Shaping a nanobody against an HxlR-type protein

An arginine, positively charged and able to donate several hydrogen bonds, stands on a strand at the binding site of our target, an HTH hxlR-type domain-containing protein from Flavobacteriaceae. The binder is a nanobody of 116 residues. Every structure here is predicted, and every verdict on binding is computed from those structures rather than measured.

Target sequence: MKELLEKKACESKLGAIDDALYAIGGKWKLKIIIALKEGNKRFNELQRALDISARMLSRELKDLELNGFVERKVYTDTPVIIEYELTDYSNSLSDILEALSSWGIKHRKKLIEERS

Starting nanobody: EVQLVESGGGLVQAGGSLRLSCAASGSTVSDSDTGWYRQAPGKQRVVVASILRKGTLRYSNSVKGRFTISRDNAKNTVYLQMNSLKPEDTAVYYCWLADEEAEFYWGQGTQVTVSS

Backbone model:
Amino acid sequence: MKELLEKKACESKLGAIDDALYAIGGKWKLKIIIALKEGNKRFNELQRALDISARMLSRELKDLELNGFVERKVYTDTPVIIEYELTDYSNSLSDILEALSSWGIKHRKKLIEERS
Amino acid sequence: EVQLVESGGGLVQAGGSLRLSCAASGSTVSDSDTGWYRQAPGKQRVVVASILRKGTLRYSNSVKGRFTISRDNAKNTVYLQMNSLKPEDTAVYYCWLADEEAEFYWGQGTQVTVSS
């Protein structure tokens, strides 16, 4: 009764975390989003900013597009220009980025203090 | 290595039609932004038609309603159907492709000459 609902809530939370990690997990996706918060960027600008290989960047950008966080903007004037832009949906990640950054700062301080 | 081979150009009288073909190898047309630009003698290159990887079609105002861009994914080929040709359409026509890494490629071009 109550125990079954609590077990179901735990299994649901694991599923929700799996969905989140599928969408934004890994070394690069959140860093790409942070870099694009500075403004739209071309592929090579992102590659230089993040020191990421072209193959990995193209894969990560494709995943971010499919999950609705990034859009490939193609301007077919003369010359043709391609930029990557954050979607409005990417704003849903703002609290996550802040929490992760804040926790990362605290964790780094803990590791430095343990070495000293 | 990405290669683009244009064909289908030639001499045609005003009001006539031509179909240009662009056979691609080393990249997949359906995963790419593709299009055509042209360069008339003494003029700069200008984009005339584009088919983006998600299927969006774009045309310059000078060719809208007269030219139709399409692709055949099974043949990995982009087409430009040119109807109601005018002497002003005389140019070298180049196929262009931007791959998933936003790298641009173009072919050797095909001459289109429209006589009055």

Numbering runs sequentially along each chain, without an antibody scheme. The arginine is the target's Arg72, and the binder's Asp33, in CDR1, forms a salt bridge with it. CDR2 lies against target Val74 and Thr76, while CDR3 covers target Phe43, Ala54, Val80 and Ile82. Each variant is built on and compared with the reference, the best design so far.

Suppose p.Ser50Thr + p.Asp99Ser enters the binder. What happens to binding? It likely improves, and this variant becomes the reference. Position 50, in CDR2, still rests on target Thr76, and position 99, in CDR3, keeps its backbone hydrogen bond to target Arg72. The binder's Glu100 gains a similar bond, and its Glu101 reaches target Ser58. Removing a charge may help this acidic loop settle, but either mutation could be responsible.

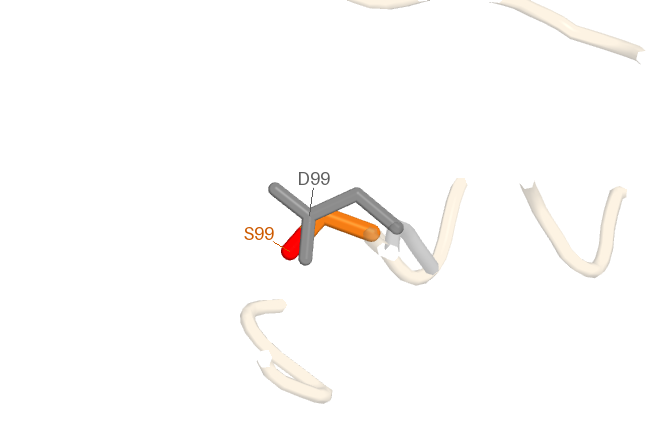
Close-up of p.Asp99Ser, old side chain gray and new orange, with no target residue (otherwise blue) near enough to draw. In every panel, a dashed line is a polar contact in that particular model; the text goes by what most predictions agree on, which may be fewer bonds.

Does p.Asp33Ile + p.Arg53Glu + p.Ala98Gln bind less well than the reference? Yes, far less well, by prediction. No reliable binding arrangement emerges, so we must reason from the old contacts. Isoleucine cannot form a salt bridge with target Arg72, and glutamate at CDR2 position 53 may repel the former partner, target Glu65. The binder's Ala98 only grazes the target in the reference.

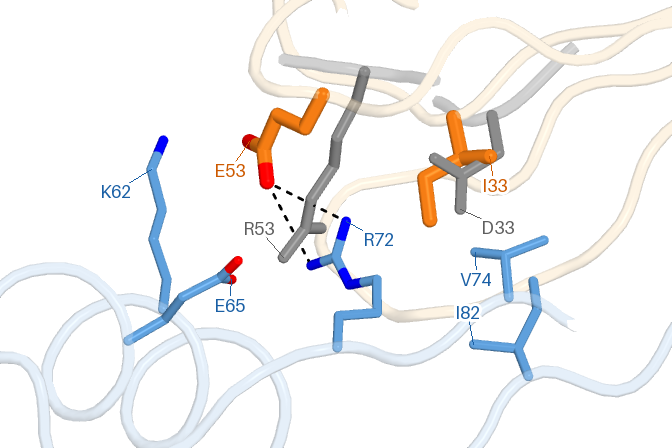
Mutations p.Arg53Glu + p.Asp33Ile, with target Glu65 and Arg72.

What happens to affinity with p.Asp31Asn? Predicted affinity holds steady, and the reference stays. Either side chain at this CDR1 position merely brushes target Lys62, so the charge seems to matter little.

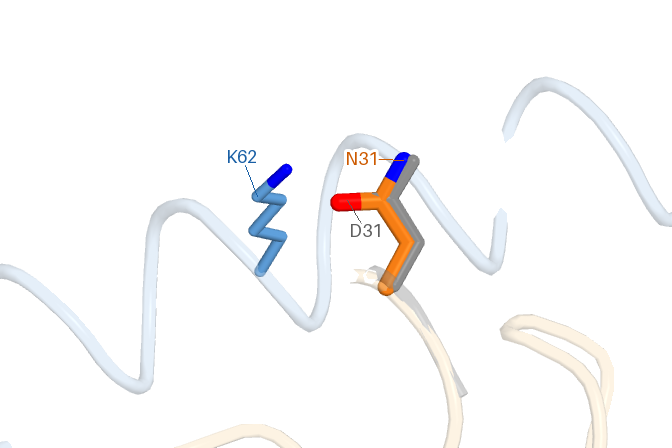
Mutation p.Asp31Asn beside target Lys62.

Suppose we introduce p.Asp33Trp + p.Ala102Gln. How does binding respond? It probably weakens greatly, and the pair is dropped. The complex cannot be modelled with confidence. Tryptophan removes the charge facing target Arg72, and glutamine adds polar bulk where CDR3 meets target Phe43 and Ile82. Either could hurt.

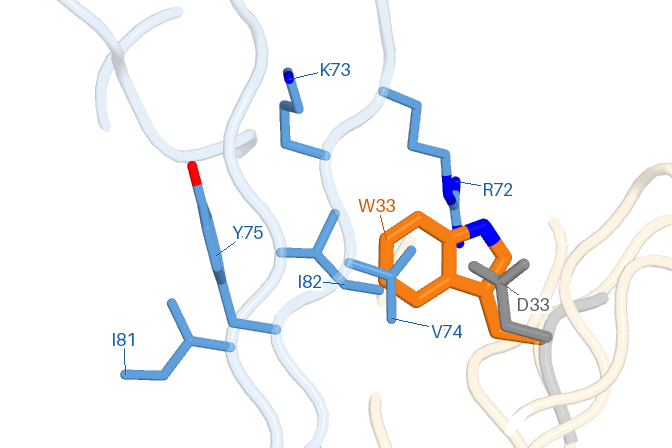
Mutation p.Asp33Trp laid onto the reference pose, near target Arg72, Val74 and Ile82.

Is p.Leu52Phe + p.Arg53Lys a weaker binder than the reference? Yes, it is predicted to be far weaker, and is set aside. Its placement is uncertain, although both mutations look conservative. Phenylalanine may crowd target Val74, where leucine fits, or lysine may not reproduce arginine's contacts with target Glu65 and Arg72.

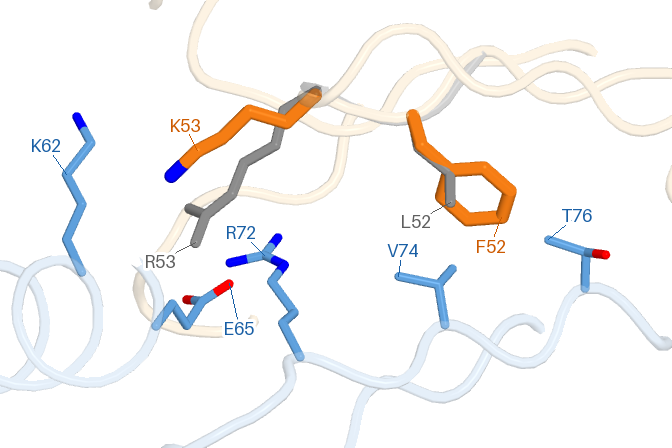
Mutations p.Arg53Lys + p.Leu52Phe laid onto the reference pose, near target Glu65, Arg72 and Val74.

What does p.Ala102Asp do to affinity? Computed affinity rises sharply, giving us a new reference. Aspartate keeps alanine's contacts with target Phe43 and Ile82, adds a salt bridge to target Arg72, and both touches and hydrogen-bonds to target Tyr84. A short carboxylate apparently suits a spot offering a positive charge and a hydroxyl. The gain comes even though the binder's Arg53 loses its salt bridge and its Ser99 and Glu100 lose their backbone bonds to target Arg72.

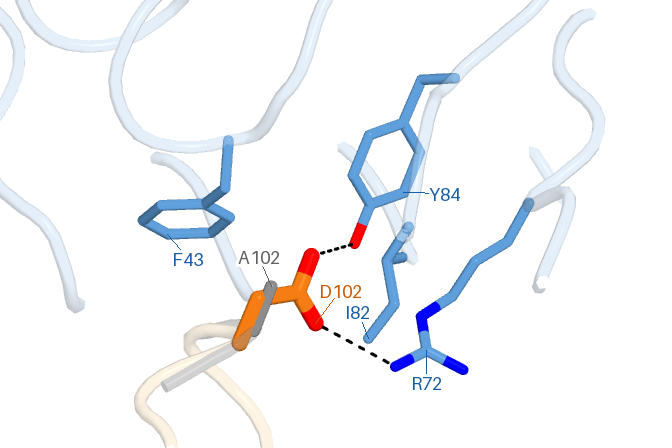
Mutation p.Ala102Asp among target Phe43, Arg72, Ile82 and Tyr84.

Suppose the binder takes p.Asp31Thr + p.Asp102Ala. What becomes of binding? It probably weakens a great deal, so the reference stands. Position 31 has no stable contact before or after, while alanine at 102 touches only target Ile82. The older bonds to target Glu65 and Arg72 return, but seem a poor substitute for the aspartate's.

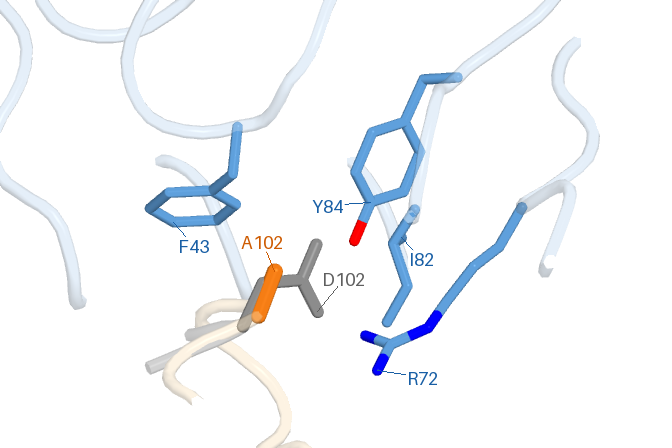
Mutation p.Asp102Ala among target Phe43, Arg72, Ile82 and Tyr84.

Does p.Thr50Ser bind less well than the reference? No, about as well in the prediction, and threonine is retained. Both residues lean on target Thr76, so the methyl group appears dispensable. This hints that the first variant owes more to its Ser99.

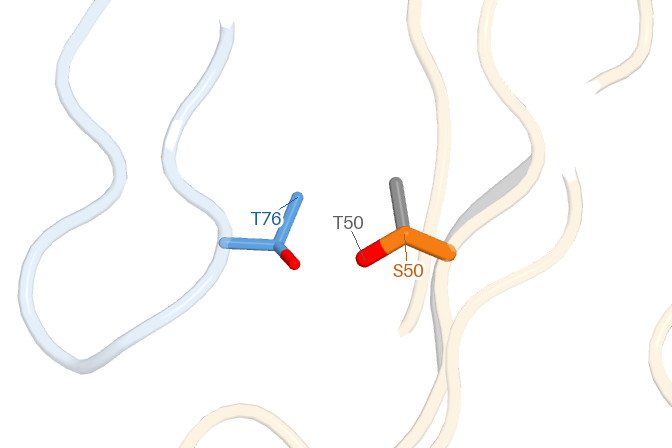
Mutation p.Thr50Ser beside target Thr76.

Where does affinity go with p.Arg58Lys + p.Glu101Phe + p.Phe104Glu? Predicted affinity rises, and all three mutations enter the reference. The binder's Phe101 extends the old contacts with target Phe43 and Ala54 to target Arg55 and Ser58. Position 58 lets go of the target, and position 104 keeps target Val80 but loses Ile82. The binder's framework bonds shift too, with Tyr37 and Arg45 gaining hydrogen bonds and Val47 losing one. An aromatic ring spread over helical surface plausibly pays for the losses, though no variant isolates it.

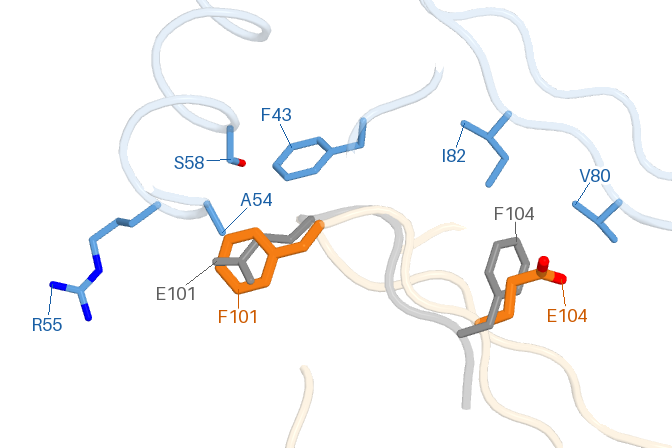
Mutations p.Glu101Phe + p.Phe104Glu, with target Phe43, Ala54, Arg55 and Val80.

Imagine adding p.Trp96Ile + p.Asp102Met. How does binding fare? It is expected to weaken severely, and neither mutation is kept. No dependable complex is found. Isoleucine offers target Val80 less surface than the CDR3 tryptophan, and methionine cannot replace aspartate's polar bonds to target Arg72 and Tyr84, so both may contribute.

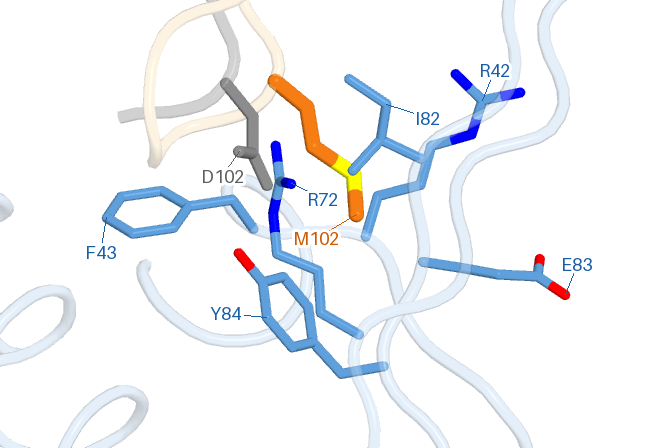
Mutation p.Asp102Met laid onto the reference pose, near target Phe43, Arg72 and Tyr84.

Does p.Asp33Glu + p.Arg53Asn + p.Glu100Asp hold the target less well? Yes, far less well in the model, so the reference remains. The binder has no convincing placement. Both acids keep their charge but change length, possibly disturbing bonds to target Arg72 and Ser58, while asparagine lacks the long side chain that lies along that arginine.

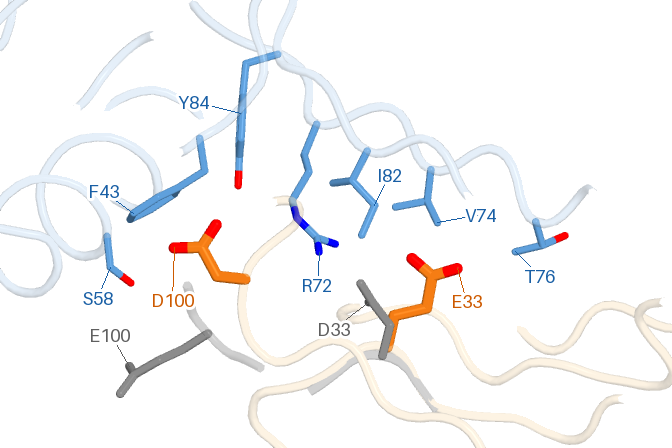
Mutations p.Glu100Asp + p.Asp33Glu laid onto the reference pose, near target Ser58 and Arg72.

What happens to affinity with p.Leu52Trp + p.Arg53Trp? Computed affinity falls steeply, and the variant is discarded. Position 52 loses target Val74, position 53 moves from target Arg72 to Lys62, and the binder's Thr50 leaves target Thr76. Two bulky rings seem to unseat this part of CDR2.

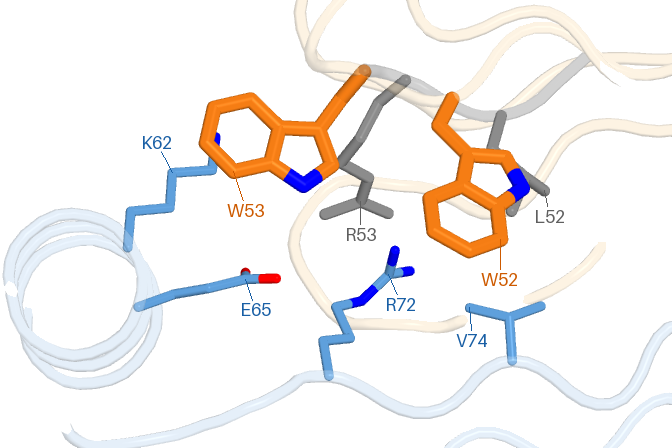
Mutations p.Arg53Trp + p.Leu52Trp, with target Lys62, Arg72 and Val74.

Suppose we make p.Leu52Asn + p.Glu100Arg + p.Phe101Trp. What follows for binding? It likely becomes much weaker, leaving the reference unchanged. With no trustworthy structure, the cause stays open. Arginine brings positive charge toward target Lys62 and Arg72, tryptophan may be too large for phenylalanine's place, and asparagine sets a polar group by target Val74.

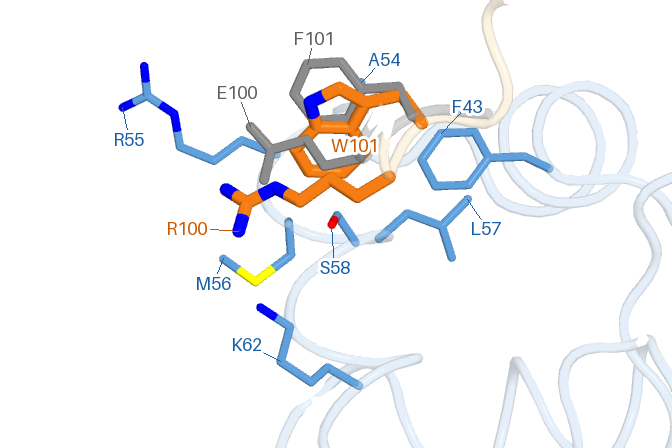
Mutations p.Phe101Trp + p.Glu100Arg laid onto the reference pose, near target Phe43, Arg55, Ser58 and Lys62.

Does p.Leu52Gly bind less well than the reference? No, it is predicted to bind about equally, and leucine stays. The contact with target Val74 disappears, while the binder's Tyr37 settles against target Thr76. Losing leucine's contact is therefore unlikely, by itself, to explain the earlier variants at position 52.

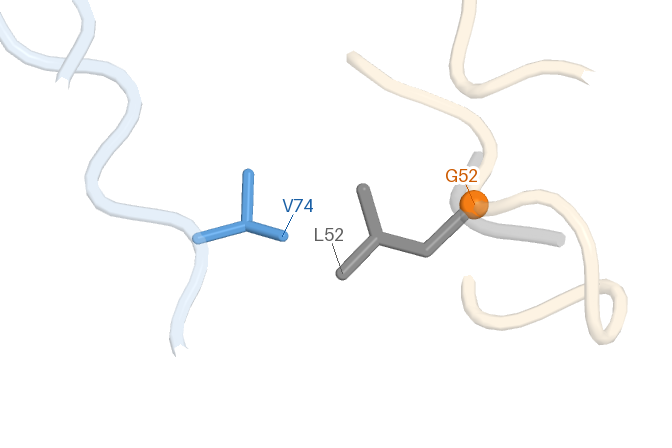
Mutation p.Leu52Gly beside target Val74.

How does affinity respond to p.Phe101Tyr + p.Asp102Ala? Modelled affinity falls, and we keep the reference. Tyrosine preserves most ring contacts but misses target Arg55, and alanine again touches only target Ile82. Salt bridges gained with target Lys62 and Glu65 may cushion the loss.

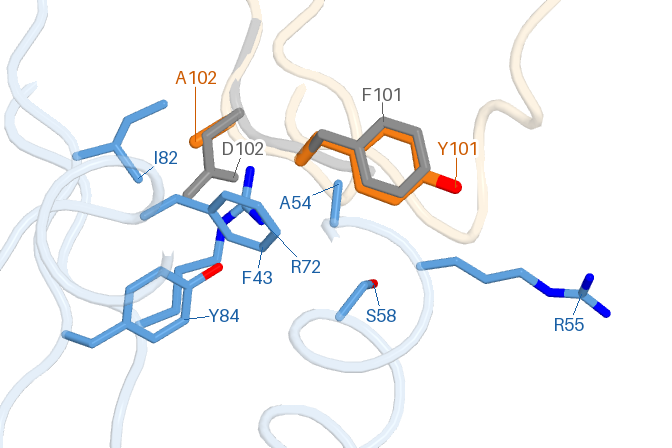
Mutations p.Phe101Tyr + p.Asp102Ala, with target Phe43, Arg55, Arg72 and Tyr84.

Suppose p.Asp102Leu comes alone. What happens to binding? It probably weakens drastically, so aspartate stays. The model finds no firm arrangement. Leucine branches like aspartate but carries no charge or hydrogen-bonding group, suggesting that hydrophobic contact cannot replace the bonds to target Arg72 and Tyr84.

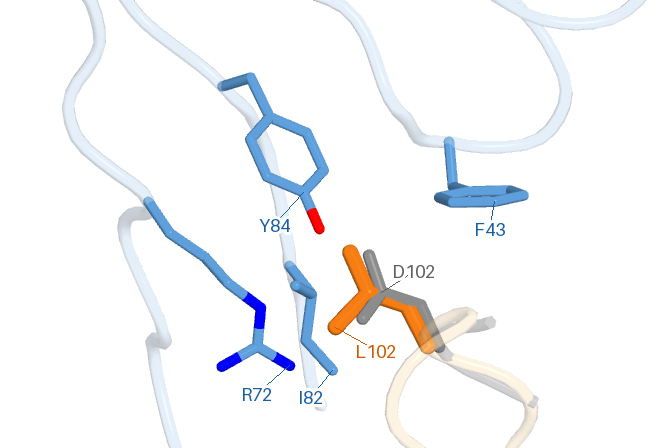
Mutation p.Asp102Leu laid onto the reference pose, near target Phe43, Arg72, Ile82 and Tyr84.

Does p.Asp33Glu alone bind less well than the reference? Yes, it is predicted to bind far less well, and is not kept. The charge is unchanged, yet no credible complex appears. One extra methylene presumably spoils the fit against target Arg72, and could suffice to explain the earlier triple variant containing it.

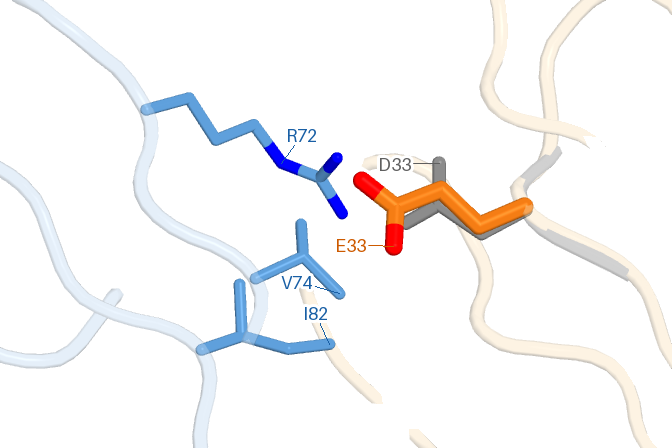
Mutation p.Asp33Glu laid onto the reference pose, near target Arg72, Val74 and Ile82.

The best design overall carries p.Ser50Thr + p.Arg58Lys + p.Asp99Ser + p.Glu101Phe + p.Ala102Asp + p.Phe104Glu. Its interface is confidently modelled, and it is predicted to bind far better than the starting nanobody.

Final sequence: EVQLVESGGGLVQAGGSLRLSCAASGSTVSDSDTGWYRQAPGKQRVVVATILRKGTLKYSNSVKGRFTISRDNAKNTVYLQMNSLKPEDTAVYYCWLASEFDEEYWGQGTQVTVSS

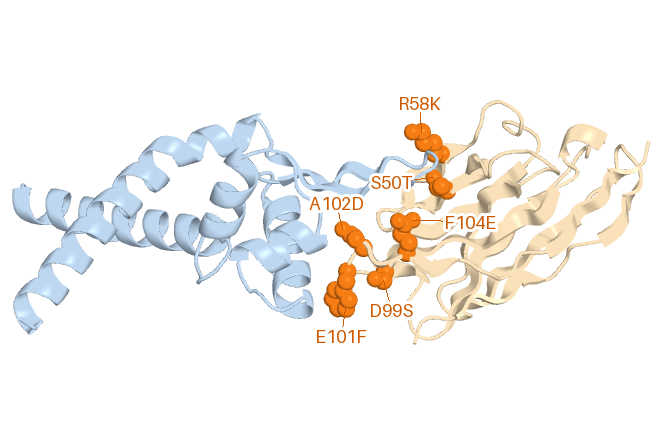
The whole final complex, target pale blue and binder pale orange, with side chains that differ from the start as orange spheres.

What, then, does this target want? The predictions favor two aspartates, at binder positions 33 and 102, paired with target Arg72, the second also hydrogen-bonding to target Tyr84. Less certainly, they favor phenylalanine at 101 against the target's helices and serine at 99. The binder's Trp96 and framework complete the interface along the target loop from Thr76 to Val80. There is room for asparagine at binder position 31, serine at 50 or glycine at 52.

The predictions argue against lengthening the acid at 33 or putting a nonpolar side chain at 102. They also counsel keeping the binder's Arg53 and avoiding large rings at 52, although those mutations are only ever seen in combination. Around the target's arginine, side-chain length appears to matter along with charge.